A nanobody against a Vibrio tetratricopeptide repeat protein

Let us begin with an isoleucine. It sits on a helix of our target, a tetratricopeptide repeat protein from Vibrio, and our starting nanobody surrounds it with side chains from two loops and the framework. Every structure and binding effect we discuss comes from calculation, and none from experiment.

Here is the target: MKRALSNKHQFWALHVVATSKQYIGDYDEATSVFIQSQAFATELYLSFSYQHLGKLYVEQGRLKEAESLFNTALNIRKKYDKPLLKASTLKALEGLNALREHGTRSADEP

And here is the starting nanobody: QVQLVETGGGLVQPGGSLRLSCTASGFTGIIPFMTWYRQAPGKQRELVAVIRAGDGRTNYTDSVRGRFTISRDNTKNMVYLQMNSLKPEDTAVYYCNVQGYGSWGQGTQVTVSS

In silico complex, binder last:
Amino acid sequence: MKRALSNKHQFWALHVVATSKQYIGDYDEATSVFIQSQAFATELYLSFSYQHLGKLYVEQGRLKEAESLFNTALNIRKKYDKPLLKASTLKALEGLNALREHGTRSADEP
Amino acid sequence: QVQLVETGGGLVQPGGSLRLSCTASGFTGIIPFMTWYRQAPGKQRELVAVIRAGDGRTNYTDSVRGRFTISRDNTKNMVYLQMNSLKPEDTAVYYCNVQGYGSWGQGTQVTVSS
């Protein structure tokens, strides 16, 4: 008889599947699996999901949406006092802002 | 301050319909997607439906596909879940989730019983 995985195990299993889909460029499926994993996430685990979703949206050129996703991750990481995770998200936001300043338009584009 | 409020739950007979609503307030910036989750007694929380901004693409868990429809009203920051052909196994507390902000504690109860 197969037992149900814990919330923690289900979150990370789906998170790994999503990152694999992202790696091969299957952006629609990666997005779907990241969102599915969030059902099992603690609040802190959500920050990993939103960080990766942010990166996924950057790869698609959807920079305004990526900013929103990174800001969600950042707000969680601030709340839980995780300085290394916070610094990672801040660096991602800095990279996003640099893309905008060099002529990359993110508004309403996939 | 971000707030989400779910309404529209209730008691309904098998085969009936309900429409859940979620009002989102306090958000700044673009909301890339909105979701509905549910949790039945003694079970893990599960994704029910998602709607993406931009193209409006929707996805559903298999058990509700064809019966439930998620939609949104961007002018009012509202998300809806139309539930048709309800079954006893749809009995659960339903939660709206927007950008990790959800009413993980309250939700809206849907009970399908004859």
């Amino acid at each position: 008889m197969k037992r149900a995985l814990s919330n923690k195990h289900q979150f990370w299993a789906l998170h790994v599947v999503a990152t694999s889909k992202q790696y091969i460029g299957d952006y629609d499926e990666a997005t779907s699996v990241f969102i599915q994993s969030q059902a099992f996430a603690t609040e802190l685990y959500l920050s990993f999901s939103y960080q990766h979703l942010g990166k996924l949206y950057v790869e698609q050129g959807r920079l305004k949406e990526a900013e929103s996703l990174f800001n969600t991750a950042l707000n969680i990481r601030k709340k839980y006092d995780k300085p290394l995770l916070k610094a990672s998200t801040l660096k991602a936001l800095e990279g996003l802002n640099a893309l905008r300043e060099h002529g990359t338009r993110s508004a309403d584009e996939p | 301050q971000v707030q989400l409020v779910e309404t529209g739950g209730g008691l309904v007979q098998p085969g009936g319909s309900l429409r859940l609503s979620c009002t989102a307030s306090g958000f700044t910036g673009i909301i890339p997607f909105m979701t509905w989750y549910r949790q039945a007694p003694g079970k893990q929380r599960e994704l029910v439906a998602v709607i993406r901004a931009g193209d409006g693409r929707t996805n559903y868990t298999d058990s509700v596909r064809g019966r439930f429809t998620i939609s949104r009203d961007n002018t009012k920051n509202m998300v809806y879940l139309q539930m048709n052909s309800l079954k006893p196994e749809d009995t659960a507390v339903y939660y709206c989730n927007v950008q990790g902000y959800g009413s993980w504690g309250q939700g809206t109860q849907v009970t399908v019983s004859s």

We number sequentially along each chain, without an antibody scheme. That isoleucine is the target's I35, met by the binder's F33, Y37, L47 and V50. Each design mutates the parent, meaning the best binder so far.

We start with F33V and R57Y, and predicted binding is greatly weakened relative to the parent. In CDR1, F33 nestles among the target's I35, Y50, L53 and L69, while R57 in CDR2 forms a salt bridge with its D28. Valine has less reach and tyrosine lacks the charge. No reliable pose emerges, so either could be responsible.

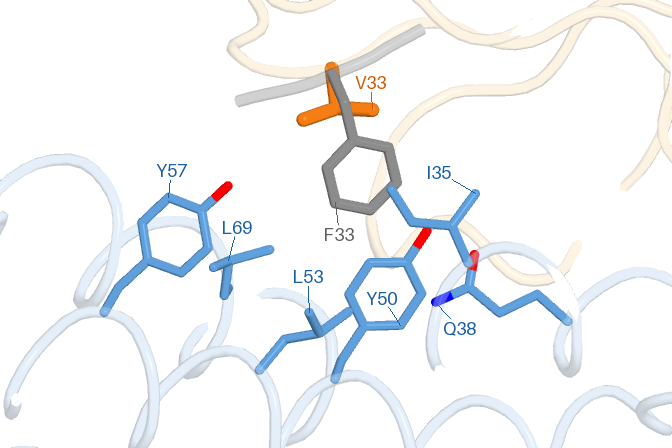
F33V laid onto the parent's pose near target I35, Y50, L53 and L69, with the old side chain gray, the new one orange and target residues blue. The close-ups each come from a single predicted structure, whose polar contacts are dashed; the text goes by what most predictions agree on, which may be fewer bonds.

Next come P32L, V50G, R52V and N59T, and the consequence is much weaker predicted binding. The parent's P32 rests against target Y57, E65 and L69, V50 covers I35, and R52 bonds to D28 and S32, which N59 only grazes. Glycine removes a side chain and valine cannot make those polar bonds, but without a dependable pose we cannot divide the blame.

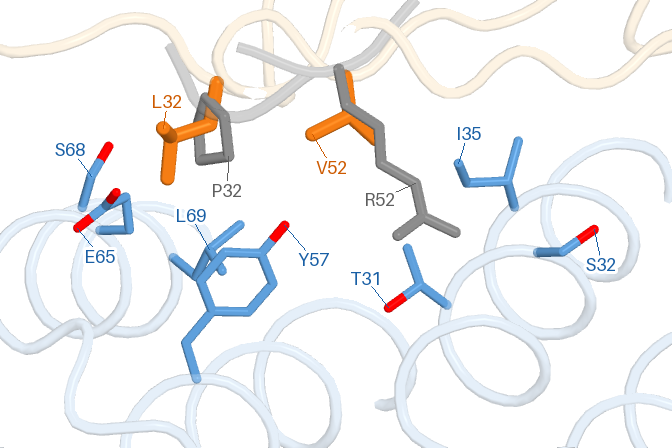
P32L and R52V, with target T31, S32, I35, Y57, E65 and L69.

The pair F33Y and R52T sharply lowers predicted affinity. Tyrosine keeps target I35 and L53 and hydrogen bonds to Q38, but loses Y50 and L69. Threonine gives up arginine's hold on D28, T31 and S32. The binder's D55 gains a salt bridge to target R62, yet framework Q44 and R45 lose hydrogen bonds, which suggests that the whole nanobody shifts.

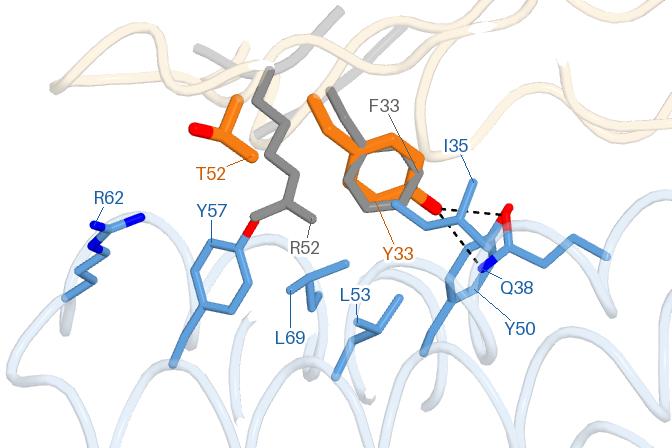
F33Y and R52T, with target I35, Q38, L53, Y57 and R62.

Following I30T and N97Y, the binder is expected to bind far more weakly. Its I30, in CDR1, lies along target K64 and E65, and N97, in CDR3, just brushes Y50. Threonine offers less nonpolar surface and tyrosine may crowd its neighbors, though we have no trustworthy pose to check.

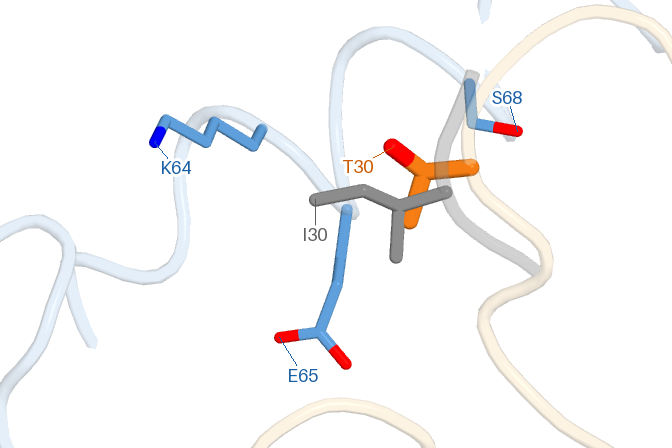
I30T beside target K64, E65 and S68.

Combining I30F with F33R probably impairs binding severely, going by the prediction. The model cannot settle on a pose. A ring replaces the branched chain beside target K64 and E65, and arginine brings a charge to the nonpolar patch around I35 and L53, where burying it would plausibly be costly.

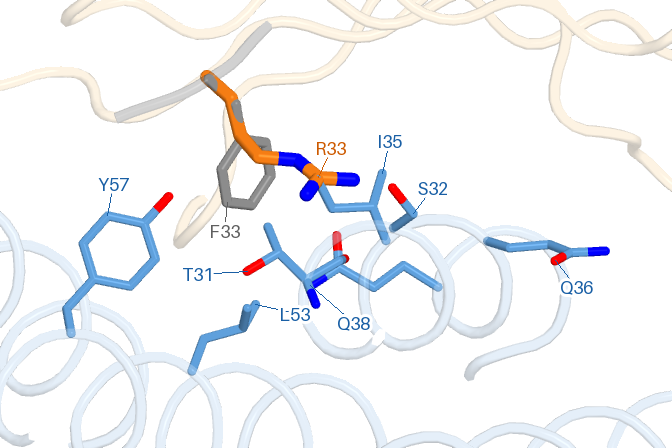
F33R laid onto the parent's pose, near target I35, Q38, L53 and Y57.

For I30R, P32V, Q99N and Y101S, the computed verdict is much weaker binding. The first two alter CDR1 where it meets target E65. In CDR3, asparagine may be too short for Q99's hydrogen bond to target S68, while Y101 only skims N75. The pose is uncertain and no single cause stands out.

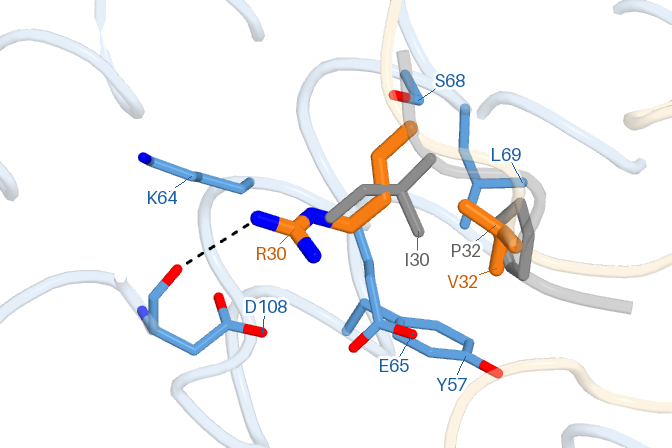
I30R and P32V, with target Y57, K64, E65, S68 and L69.

The consequence of R57I and Q99L is a large loss of predicted binding. Both put hydrocarbon in place of a polar group, forfeiting the salt bridge to target D28 and the side-chain hydrogen bond to S68. No convincing pose remains to show which matters.

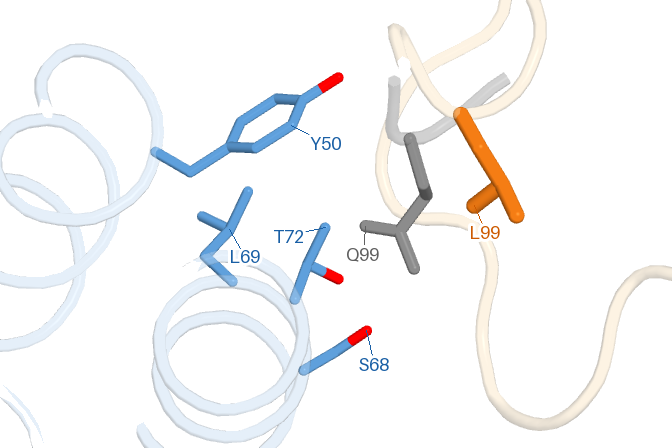
Q99L among target Y50, S68, L69 and T72.

Now P32D, F33Y, A53L and G100N, which greatly reduce modelled affinity. The pose is unresolved. Aspartate would sit near target E65, inviting repulsion, and tyrosine adds a hydroxyl to a nonpolar patch. The other mutations enlarge A53, at the edge of target E65, and G100, whose backbone bonds to Y50.

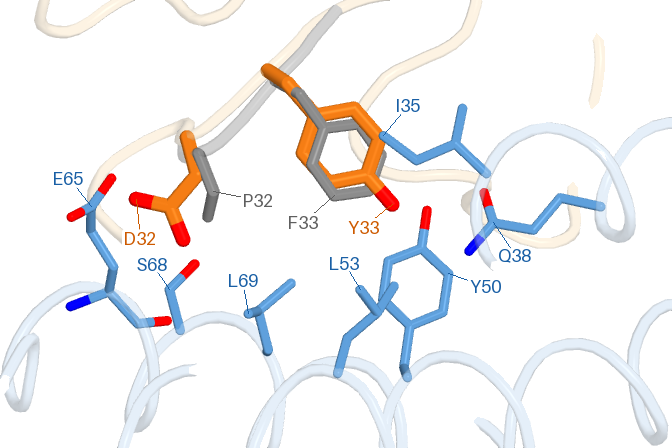
F33Y and P32D laid onto the parent's pose, near target I35, Y50, L53, E65 and L69.

With R52K and G100W, the nanobody is predicted to bind much more weakly. Lysine keeps the charge facing target D28 but lacks arginine's spread of hydrogen-bond donors. Tryptophan puts great bulk where glycine approaches Y50. Without a firm pose, both explanations are guesses.

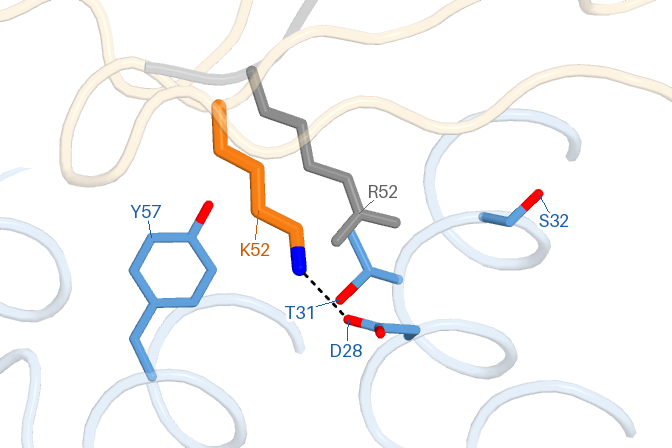
R52K near target D28, T31 and S32.

Together, I30T and R57Q are likely to damage binding badly in the model. Threonine trims the surface against target K64 and E65, and glutamine cannot form a salt bridge with D28. We again get no reliable pose, and neither mutation is tested alone.

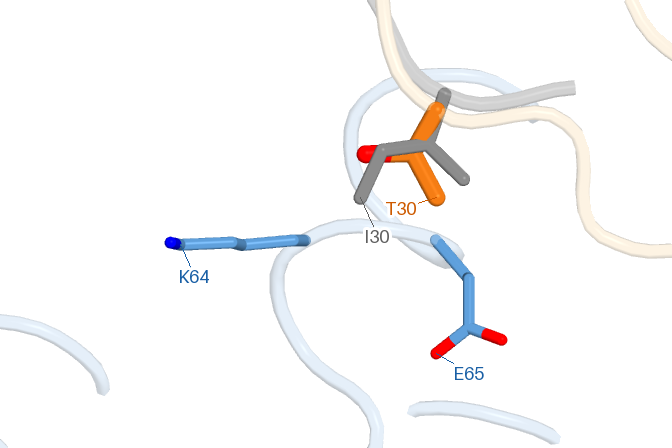
I30T beside target K64 and E65.

We turn to I30P and R52F, and predicted binding improves relative to the parent. Proline preserves the contacts with target K64 and E65 and the backbone hydrogen bond to S68, perhaps while stiffening CDR1. Phenylalanine abandons D28 and S32 and lies against T31 and I35, so the salt bridge from position 52 is dispensable here. Framework W104 also reaches target L46, while Q99 lets go of S68. Both mutations pass into the new parent.

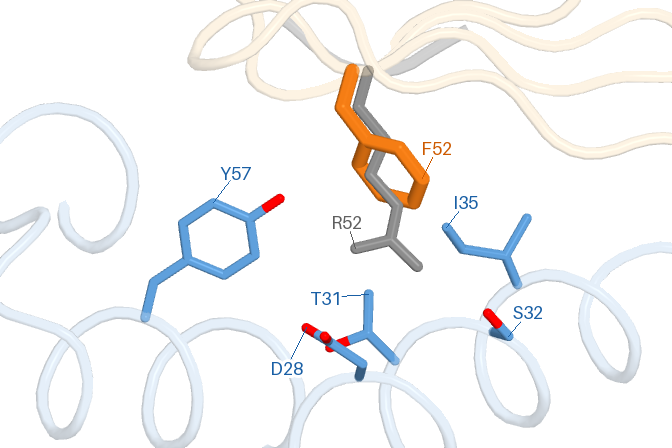
R52F, with target D28, T31, S32 and I35.

The result of G54E and Q99S is stronger predicted binding. In CDR2, glycine hardly reaches target R62, whereas glutamate leans on it and forms a salt bridge, a natural match of charges. Serine surrenders the hydrogen bond that Q99 now makes to target T72, and G100 loses its bond to Y50. But the binder's S103 gains target E43 and W104 gains Q38, so CDR3 may be resettling. We carry both mutations forward.

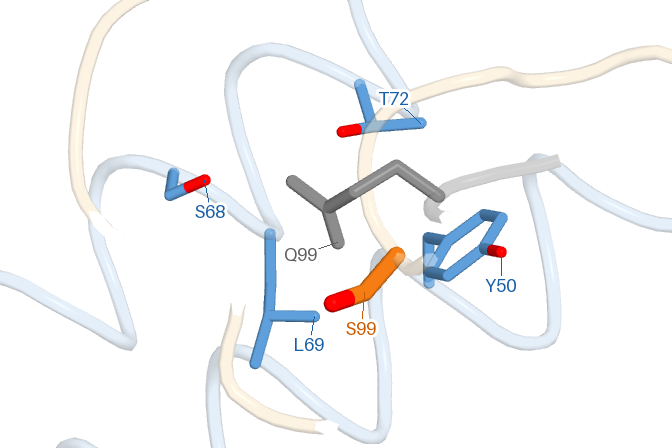
Q99S among target Y50, S68, L69 and T72.

Making P30I and F33Y cuts computed affinity steeply. Isoleucine keeps the backbone bond to target S68 but, of proline's packing partners, retains only K64. Tyrosine again trades L69 for a hydrogen bond to Q38, and the binder's W104 loses its hold on Q38 and A41. The hydroxyl may be displacing the ring, although the other mutation could contribute.

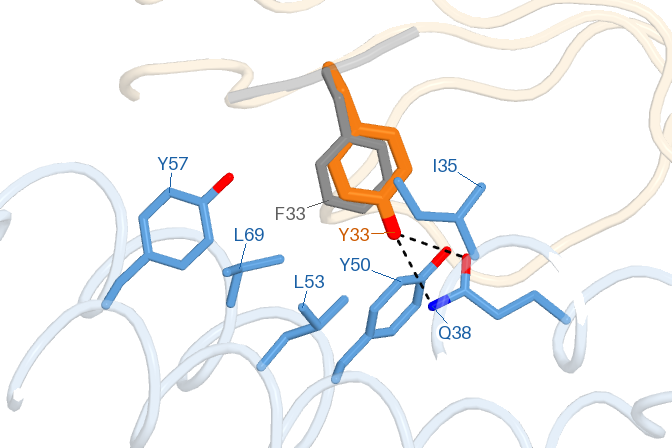
F33Y, with target I35, Q38, L53 and L69.

After F52L and G100K, we expect far weaker binding, and no clear pose appears. Leucine removes the flat ring from target T31 and I35. Lysine adds length and charge at a glycine whose backbone now bonds to T72, where the loop may need its flexibility.

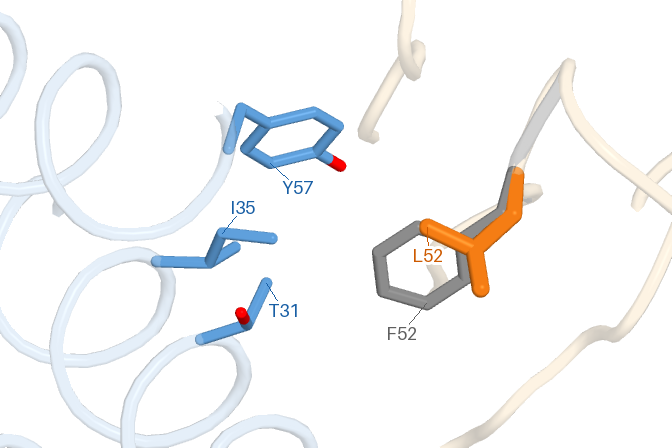
F52L laid onto the parent's pose, near target T31, I35 and Y57.

The set G29L, P32V, N97L and Y101V probably improves binding, according to the model. In CDR1, leucine reaches target N71 and T72 where glycine had no steady partner, and valine keeps proline's contacts with Y57, E65 and L69. In CDR3, L97 settles against target Q38 and L46, and the backbone of V101 bonds to Y50, although S103 loses its hydrogen bond to E43. Added nonpolar contact is a plausible explanation, and all four enter the parent. Notice that P32V also appeared in a design that fared poorly: a group's outcome says little about one member.

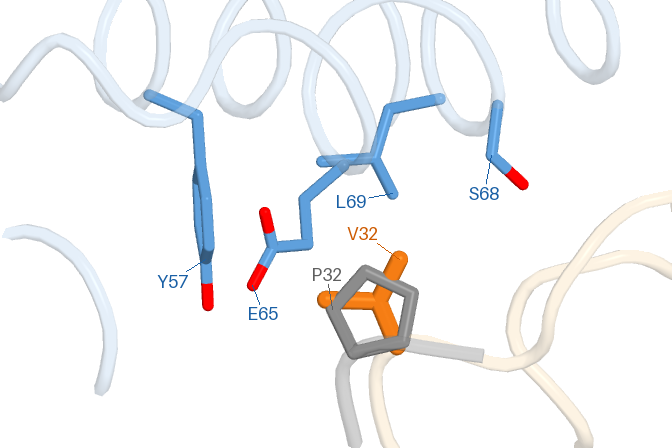
P32V, with target Y57, E65, S68 and L69.

For S99L and S103K, predicted binding is weakened relative to the parent. Leucine touches target Y50, S68, L69 and T72, but serine's backbone hydrogen bond to T72 disappears. Lysine stays against E43 without forming a salt bridge. The lost bond may outweigh the extra packing, though the contacts do not settle it. We keep the parent.

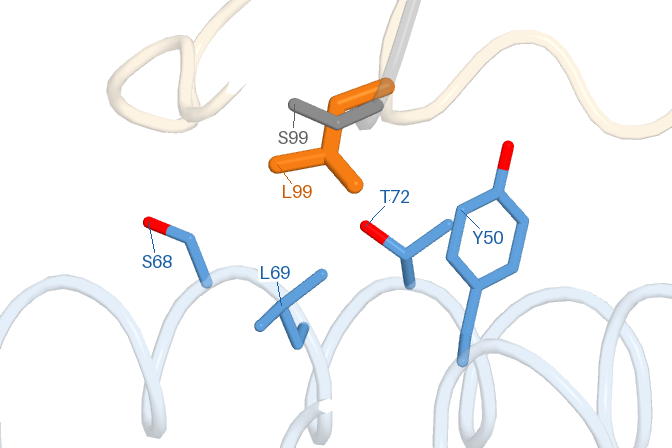
S99L among target Y50, S68, L69 and T72.

Our best design therefore carries G29L, I30P, P32V, R52F, G54E, N97L, Q99S and Y101V. It has a confidently modelled interface and is predicted to bind far better than the start.

Its sequence is: QVQLVETGGGLVQPGGSLRLSCTASGFTLPIVFMTWYRQAPGKQRELVAVIFAEDGRTNYTDSVRGRFTISRDNTKNMVYLQMNSLKPEDTAVYYCLVSGVGSWGQGTQVTVSS

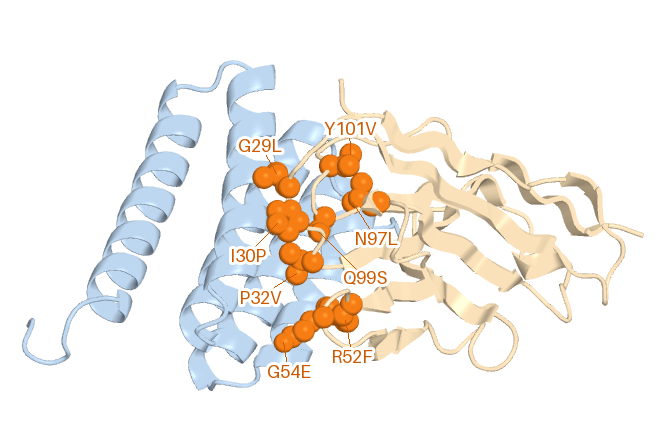
The final complex, with the target pale blue, the binder pale orange and side chains that differ from the start as orange spheres.

So what does this target want? The predictions favor nonpolar cover around its I35, from the binder's F33, L47 and F52, with F33 also reaching L53 and L69. They favor compact nonpolar residues at binder positions 30 and 32, leucines at 29 and 97 facing target T72 and L46, and an acid at 54 opposite R62. A small residue at 99 goes with backbone hydrogen bonds from CDR3 to target T72 and Y50. The framework matters in the model too: Y37, Q44, R45 and W104 all hydrogen bond to the target's backbone.

The predictions argue against replacing the binder's F33, even with tyrosine, against enlarging G100, and against leucine at 99. Every design that replaced binder R57 also fared poorly, as did those with valine, threonine, lysine or leucine at 52. Since the mutations always came in groups, these preferences remain inferences.